The target was Mini-ribonuclease 3 from Paenibacillus, represented by a sequence that may be a single domain of the protein. Its binding site combined a largely helical surface with an adjoining loop.

Target sequence: MNPPEHNDMHGWFPFAPSKPAEQLPPLALAYMGDAIHEVAVRQYLISGKNLRPNHLHRLSTGFVSAGAQARMLQHLEPLLTETEANVIRQGRNAKSGTVPKNASVIDYRYATAWECLLGYLYYKGEQARIEELITQGIQHLEQKS

Starting minibinder, 63 residues: SDRMDFLIALYEARLMARVYIGTPEGREVRRVIREAMRKVYSGELSYREGHDALMKVMRKYSQ

A model of the two together, with the target as the first chain:
């Protein structure tokens, strides 16, 4: 593989995606966004006072569950640009091999869409935008917990 | 490819486990994920076999 372009803004590591972000499949973007969301939550929790593993684990479930991600996205939707809203629609409509039962389908679809948006922004080099959305999403979840 | 199919199935299974977080169903999905990863990357299972194991547990909890 060739080295990355002169602008290393495709993330932490020198591995450019095989296609521009706009052409990556929604589930591939969501695959990456899953990791981005996890890192953000872990970094947030480790900024707290109690770092015992059981405590961190217990807190994490309120931020990494599909329902939590769905609530974050629902809260953030009015703040999204039209481009970001289009990415959300693509992620929500991505074909999955299976989906959970009825009400859980909504959380599953919204969580996929949220992670798709994170992956998209990551490959666009939009780190400041990721920080903005994640910070507001975490703040929203804290108000509801 | 079989590898990509396996990786996407892993993602989907991880998400399904997070739908059922804190339940016996979610714990079973997570256990199957850990076993599939271990067996595929040790060479005990092919990517296709790992994919099929993940699809099997996901179908148990899907519509």
């Amino acid at each position: 593989m060739n080295p990355p372009e002169h602008n290393d803004m495709h993330g932490w590591f020198p591995f450019a995606p095989s296609k521009p972000a706009e052409q990556l499949p929604p589930l591939a973007l969501a695959y990456m966004g899953d990791a981005i969301h996890e890192v953000a939550v872990r970094q947030y929790l480790i900024s707290g006072k109690n770092l015992r593993p059981n405590h961190l684990h217990r807190l994490s479930t309120g931020f990494v569950s599909a329902g939590a991600q769905a609530r974050m996205l629902q809260h953030l939707e009015p703040l999204l640009t039209e481009t970001e809203a289009n990415v959300i629609r693509q992620g929500r409509n991505a074909k999955s091999g299976t989906v959970p039962k009825n009400a859980s389908v909504i959380d599953y679809r919204y969580a996929t869409a949220w992670e798709c948006l994170l992956g998209y922004l990551y490959y666009k080099g939009e780190q400041a935008r990721i920080e903005e959305l994640i910070t507001q999403g975490i703040q929203h979840l804290e108000q509801k917990s | 490819s079989d590898r990509m199919d396996f990786l996407i199935a892993l993602y989907e299974a991880r998400l399904m486990a997070r739908v059922y977080i804190g339940t016996p169903e979610g714990r079973e999905v997570r256990r199957v994920i850990r076993e599939a990863m271990r067996k595929v990357y040790s060479g005990e299972l092919s990517y296709r076999e790992g994919h099929d194991a993940l699809m099997k547990v996901m179908r148990k909890y899907s519509q």

The helical part of the site offered nonpolar and aromatic groups, including L27, Y31 and Y108, alongside the acids D34, E38 and E115. The loop included S96 through A103. The binder laid its first helix across the site and brought its third helix and tail to the loop. All structures and outcomes described here were computed, and none was measured in an experiment. Each variant was compared with the parent sequence, meaning the best design up to that point.

The first variant, S62A in the binder's tail, left computed binding essentially unchanged. Serine and alanine both only grazed the target loop from T98 to K101, so the hydroxyl appeared to contribute little. The parent sequence was retained.

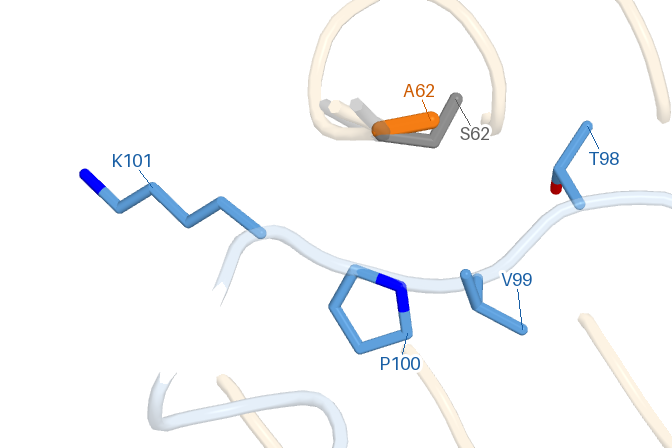
S62A beside target T98, V99, P100 and K101, with the old side chain in gray, the new one in orange and target residues in blue. Here and below, any dashes link polar atoms that lie close in one sampled model; the description keeps to bonds found in a majority of the models.

Y11F, in the first helix, was disfavored by the calculation. The tyrosine had rested against target A30, Y31 and D34 and formed a hydrogen bond with E115. Phenylalanine kept the ring without the hydroxyl, and no reliable bound arrangement emerged. This suggested that the hydrogen bond mattered, and the edit was dropped.

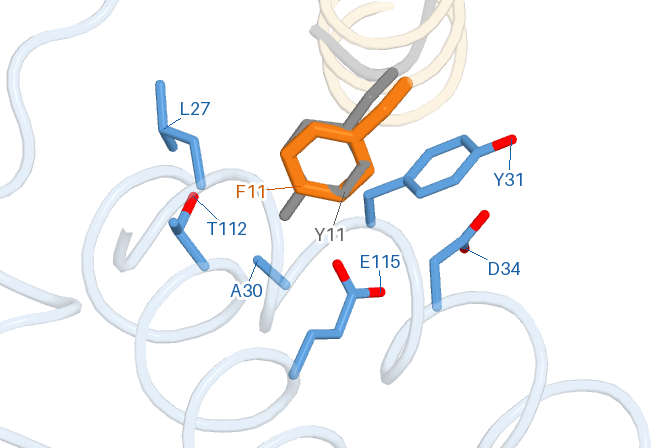
Y11F with target L27, A30, Y31, D34, T112 and E115.

With M16V, also in the first helix, the prediction hardly moved. Methionine had leaned on target P100, whereas valine met Y108. One nonpolar contact seemed to have been traded for another of similar worth, and the parent sequence stayed as it was.

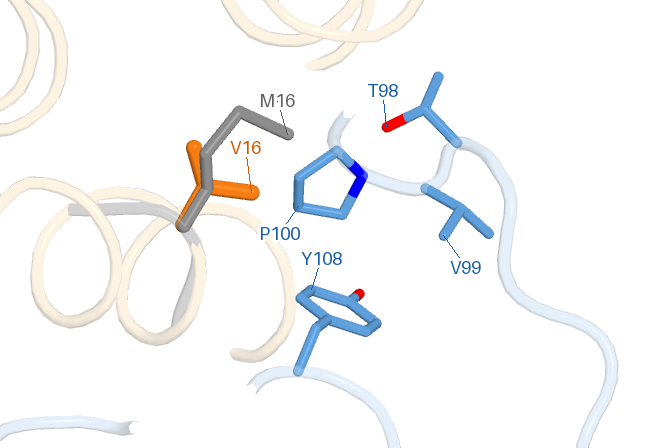
M16V with target T98, V99, P100 and Y108.

The first-helix edit R14H was expected to reduce affinity sharply. Arginine had only brushed target D34, yet the histidine variant could not be placed with confidence. So slight a contact did not explain the loss, although removing a positive charge near an acid or destabilizing the helix could have contributed. R14 was kept.

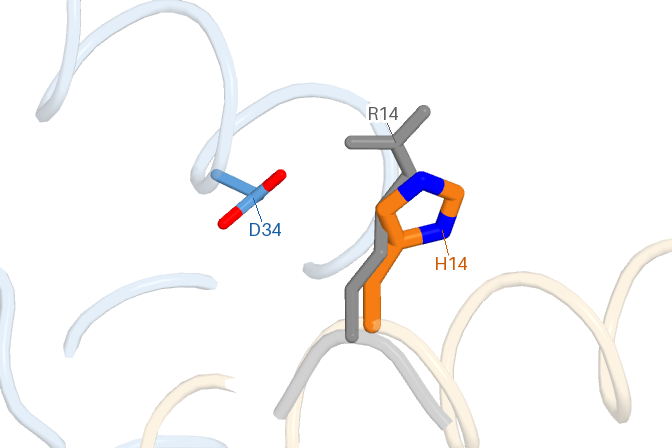
R14H near target D34.

Y11L came out behind in the prediction. Leucine offered neither the flat ring that had lain against target A30, Y31 and D34 nor a hydrogen-bond donor for E115, and the modelled complex was uncertain. As with phenylalanine, hydrophobic bulk alone appeared insufficient, so the tyrosine remained.

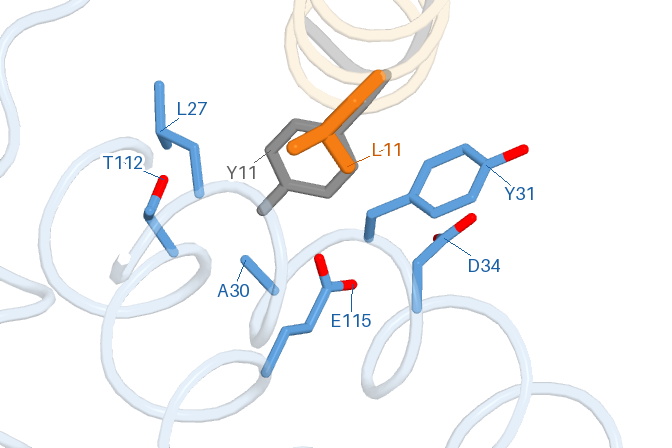
Y11L with target L27, A30, Y31, D34, T112 and E115.

Computed binding went down with V19I in the first helix. Valine had sat among target A66, P100, S104 and Y108, while isoleucine yielded no dependable structure of the complex. A larger side chain that was still branched next to the backbone may have fitted awkwardly, but there were no new contacts to confirm this. The edit was discarded.

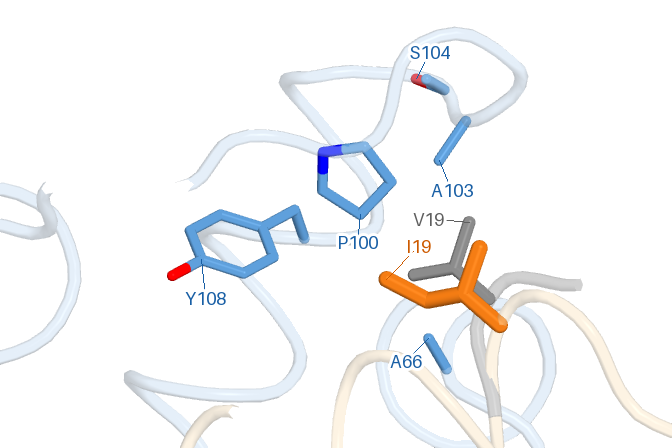
V19I with target A66, P100, A103, S104 and Y108.

A variant combining L7E and L15R, both in the first helix, was expected to be a stronger binder. L7 had scarcely reached target Y31, but glutamate lay against it and formed a hydrogen bond. L15 had made nonpolar contact with target Y108 and T112. Arginine kept the Y108 contact and added hydrogen bonds to that residue's backbone and to T112. Elsewhere, the binder's E12 switched its hydrogen bond from target G97 to T98, and its R18 lost contact with V64.

Both new side chains paired a hydrocarbon stem with a polar tip, which plausibly suited a surface of mixed character. Neither edit could be credited alone, and both entered the parent sequence.

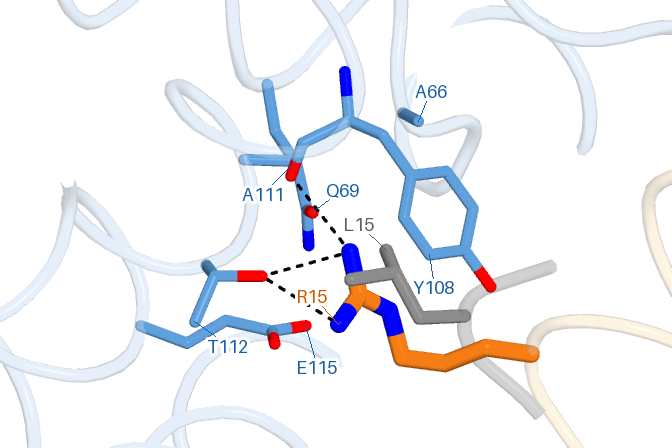
L15R with target A66, Q69, Y108, A111, T112 and E115.

Together, Y11R and S62A came out far behind in the prediction. In the parent sequence, Y11 had been nestled against target A30, Y31, D34 and E115, with its hydrogen bond to E115 intact, and S62 had touched T98. The variant had no trustworthy binding geometry. The earlier tolerance of S62A cast suspicion on Y11R, though the pair could not settle the matter, and neither edit was kept.

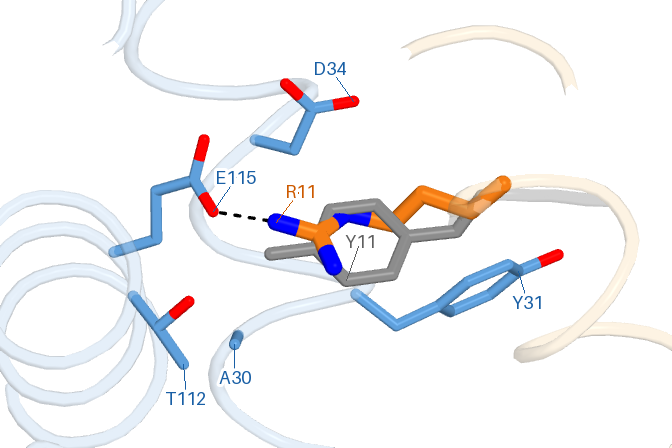
Y11R with target A30, Y31, D34, T112 and E115.

Y11R alone was strongly disfavored by the calculation, showing that it was sufficient for a large loss. Arginine might in principle have paired with target D34 or E115, but again no credible complex was obtained. Taken with phenylalanine and leucine, this implied that the site preferred tyrosine's combination of a rigid ring and a well-placed hydroxyl. Y11 was left in place.

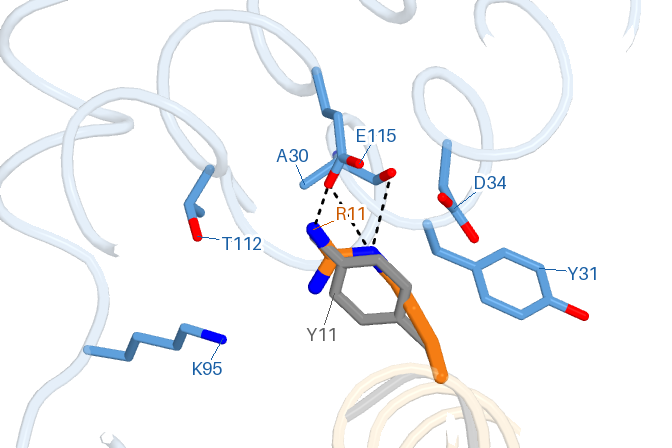
Y11R with target A30, Y31, D34, K95, T112 and E115.

M58F, in the third helix, was expected to be a much weaker binder. Methionine had rested on target T98, and with phenylalanine the binder's placement became uncertain. A rigid ring may have been unable to follow the loop as a flexible nonpolar chain could, or may have disturbed the binder's own helices. The edit was rejected.

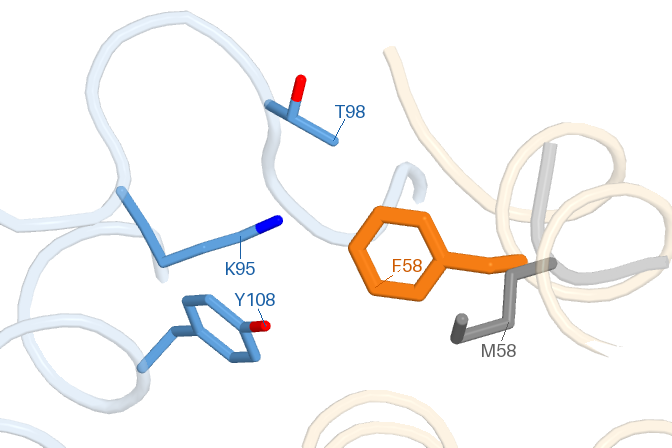
M58F with target K95, T98 and Y108.

R15D sent computed binding steeply down. The arginine had lain along target Y108 and donated hydrogen bonds to its backbone and to T112, whereas aspartate produced no convincing complex. It was probably too short for that role, lacked the donors and brought a negative charge toward target E115. The parent sequence kept R15.

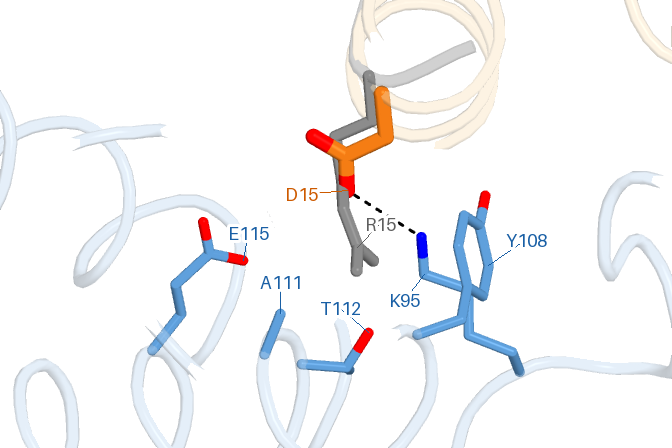
R15D with target K95, Y108, A111, T112 and E115.

The calculation placed M58E far behind the parent sequence. Glutamate still touched target T98, as methionine had, but the binder's M55 lost its contact there and its E12 moved a hydrogen bond from T98 to the G97 backbone. These shifts did not account for so large a loss. With both a ring and an acid faring poorly, the position seemed to need methionine's flexibility and nonpolar character together, and M58 stayed.

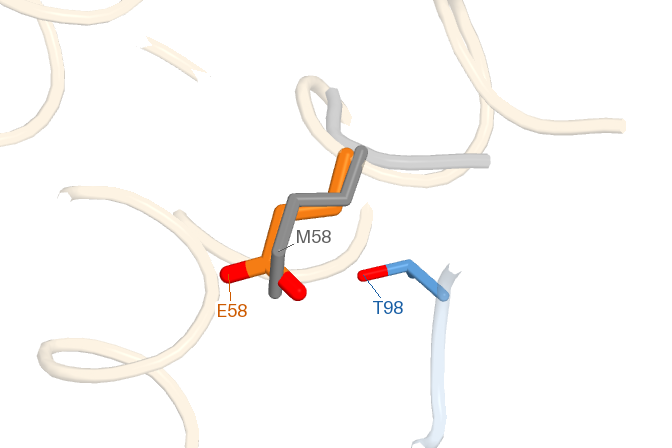
M58E beside target T98.

Pairing R15V with the third-helix edit Y61F was expected to reduce affinity greatly. Valine kept contact with target Y108 but lost arginine's hydrogen bonds. Y61 had shared a backbone hydrogen bond with target K101, while phenylalanine only skimmed the loop. The binder's V19 and Y20 also lost contact with target N102, and new R18 contacts, including a salt bridge to E115, evidently did not compensate. The result fitted a preference for a long donor at position 15, but the edits were not separated, and both were dropped.

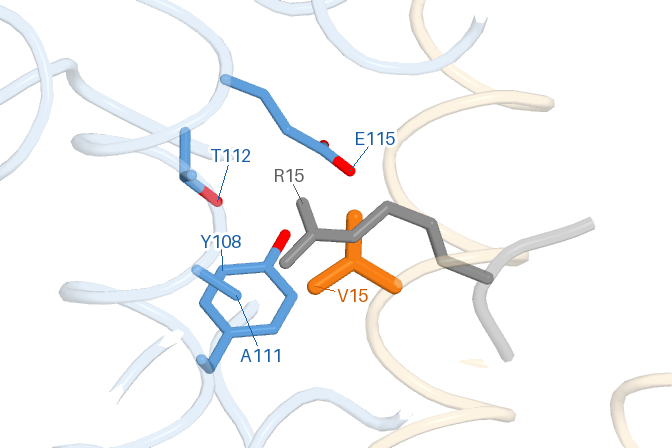
R15V with target Y108, A111, T112 and E115.

V19E was favored by the calculation. In the parent sequence, valine had contacted target P100 and N102. Glutamate kept P100, reached Y108 and accepted a hydrogen bond from the A66 backbone, while its own backbone bonded to N102. The binder's R15 also gained a salt bridge with target E115, although E12 lost its bond to T98. Unlike isoleucine, glutamate could supply both a slender stem and an acceptor for a backbone amide, which probably explained the difference. V19E joined the parent sequence.

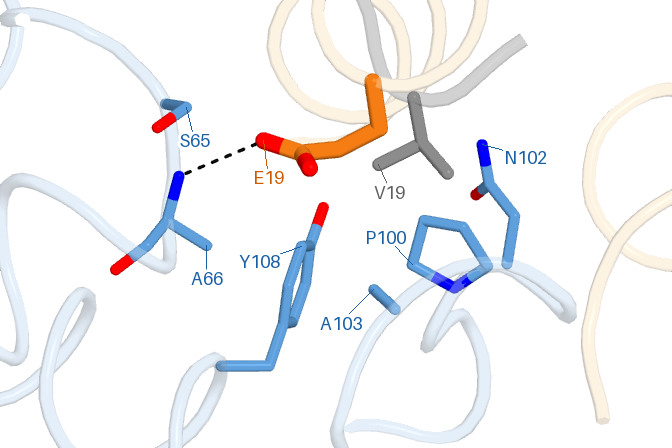
V19E with target S65, A66, P100, N102, A103 and Y108.

Reversing a third-helix charge with K60E made no appreciable difference to predicted affinity. Lysine and glutamate both bonded to target K101 through the binder's backbone, an interaction that did not require either side chain. The edit was not carried forward.

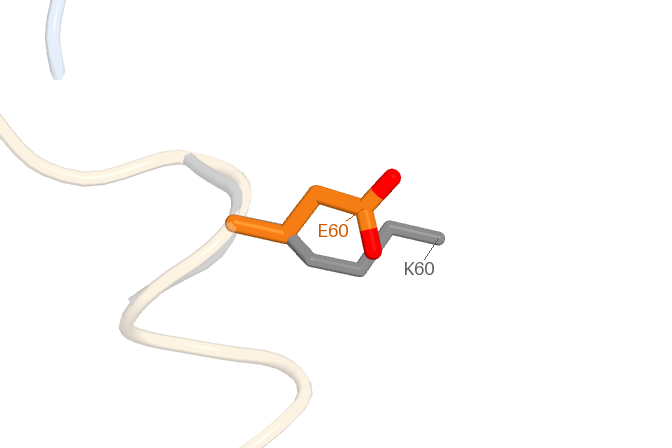
K60E, with no target residue near enough to be drawn.

S62D was expected to be a weaker binder. Aspartate preserved serine's contact with target T98 and added a hydrogen bond to the V99 backbone, and the binder's E12 and Q63 gained contacts with G97 and P100, respectively. The contacts therefore did not explain the decline. Since alanine had been tolerated earlier, the cost may have come from drawing a charge out of water and against the loop. S62 was retained.

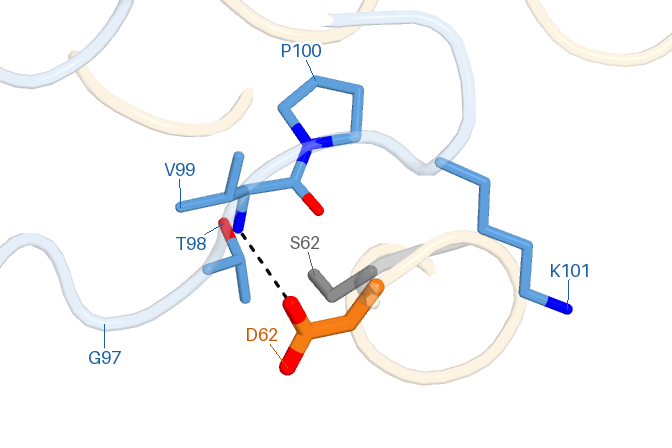
S62D with target G97, T98, V99, P100 and K101.

Computed binding went up with E12L in the first helix. By this stage the glutamate had no hydrogen bond to the target and only glancing contact with L27, S96, T98 and Y108. Leucine settled against target S96, and the binder's R18 gained a salt bridge with E38. Replacing an unpaired charge with a helix-friendly nonpolar side chain was a likely source of the gain. The edit became part of the parent sequence.

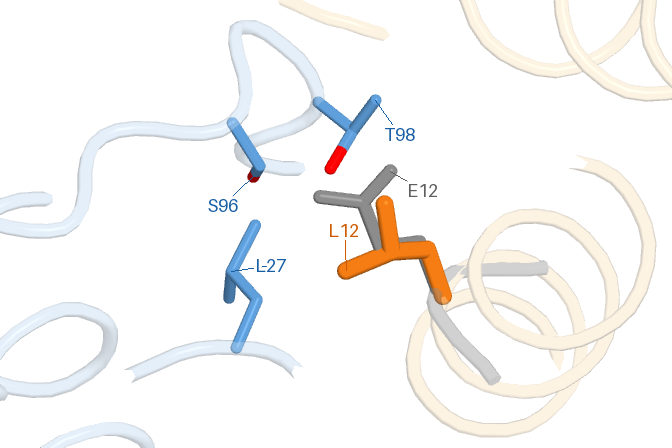
E12L with target L27, S96 and T98.

Y61F by itself came out about level in the prediction. Phenylalanine maintained tyrosine's backbone hydrogen bond with target K101, although the neighboring K60 lost its own. The hydroxyl appeared dispensable, which pointed to R15V as the likelier cause of the earlier paired loss, albeit on a different parent sequence. The edit was not adopted.

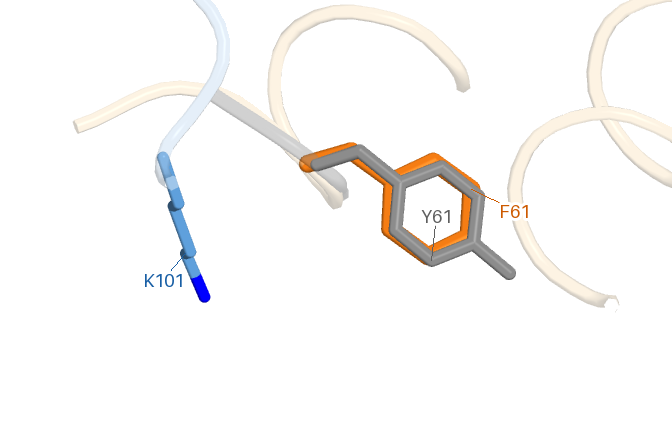
Y61F near target K101.

The best design overall carried L7E, E12L, L15R and V19E. It was expected to be a much stronger binder than the starting design, and its interface was modelled with confidence.

Final sequence: SDRMDFEIALYLARRMAREYIGTPEGREVRRVIREAMRKVYSGELSYREGHDALMKVMRKYSQ

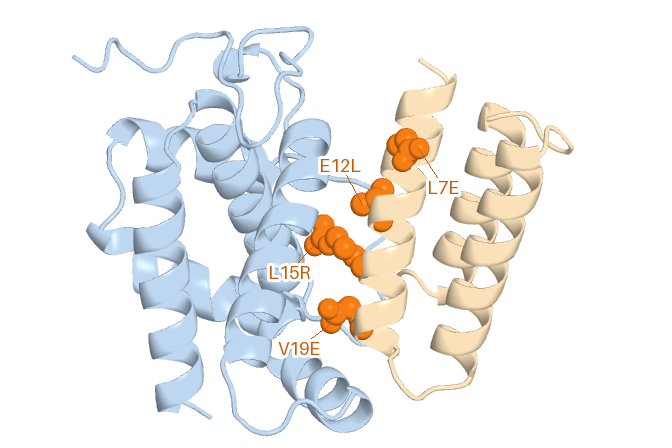
The final complex, with the target in pale blue, the binder in pale orange and side chains that differ from the start as orange spheres.

For this target, the predictions favored a first helix that combined close packing with well-placed polar tips. Its central positions were Y11, with a ring against target Y31 and a hydroxyl for E115, and R15, with a stem along Y108 and a charged end reaching T112 and E115. Glutamate suited position 19, where it met the target's A66 backbone, and leucine suited position 12 beside S96. E7 bonded to target Y31, though it was only tested together with R15. The binder's R18 paired with target D34 and E38, and R14 was worth preserving despite its slight contact.

Along the target loop, the calculations favored flexible, nonpolar methionine at binder position 58 and a small neutral residue at 62, while positions 60, 61 and 63 made hydrogen bonds through their backbones. Positions 16, 60 and 61 tolerated the substitutions tried. The changes to avoid, according to the predictions, were phenylalanine, leucine or arginine at 11, histidine at 14, aspartate and probably valine at 15, isoleucine at 19, phenylalanine or glutamate at 58, and aspartate at 62.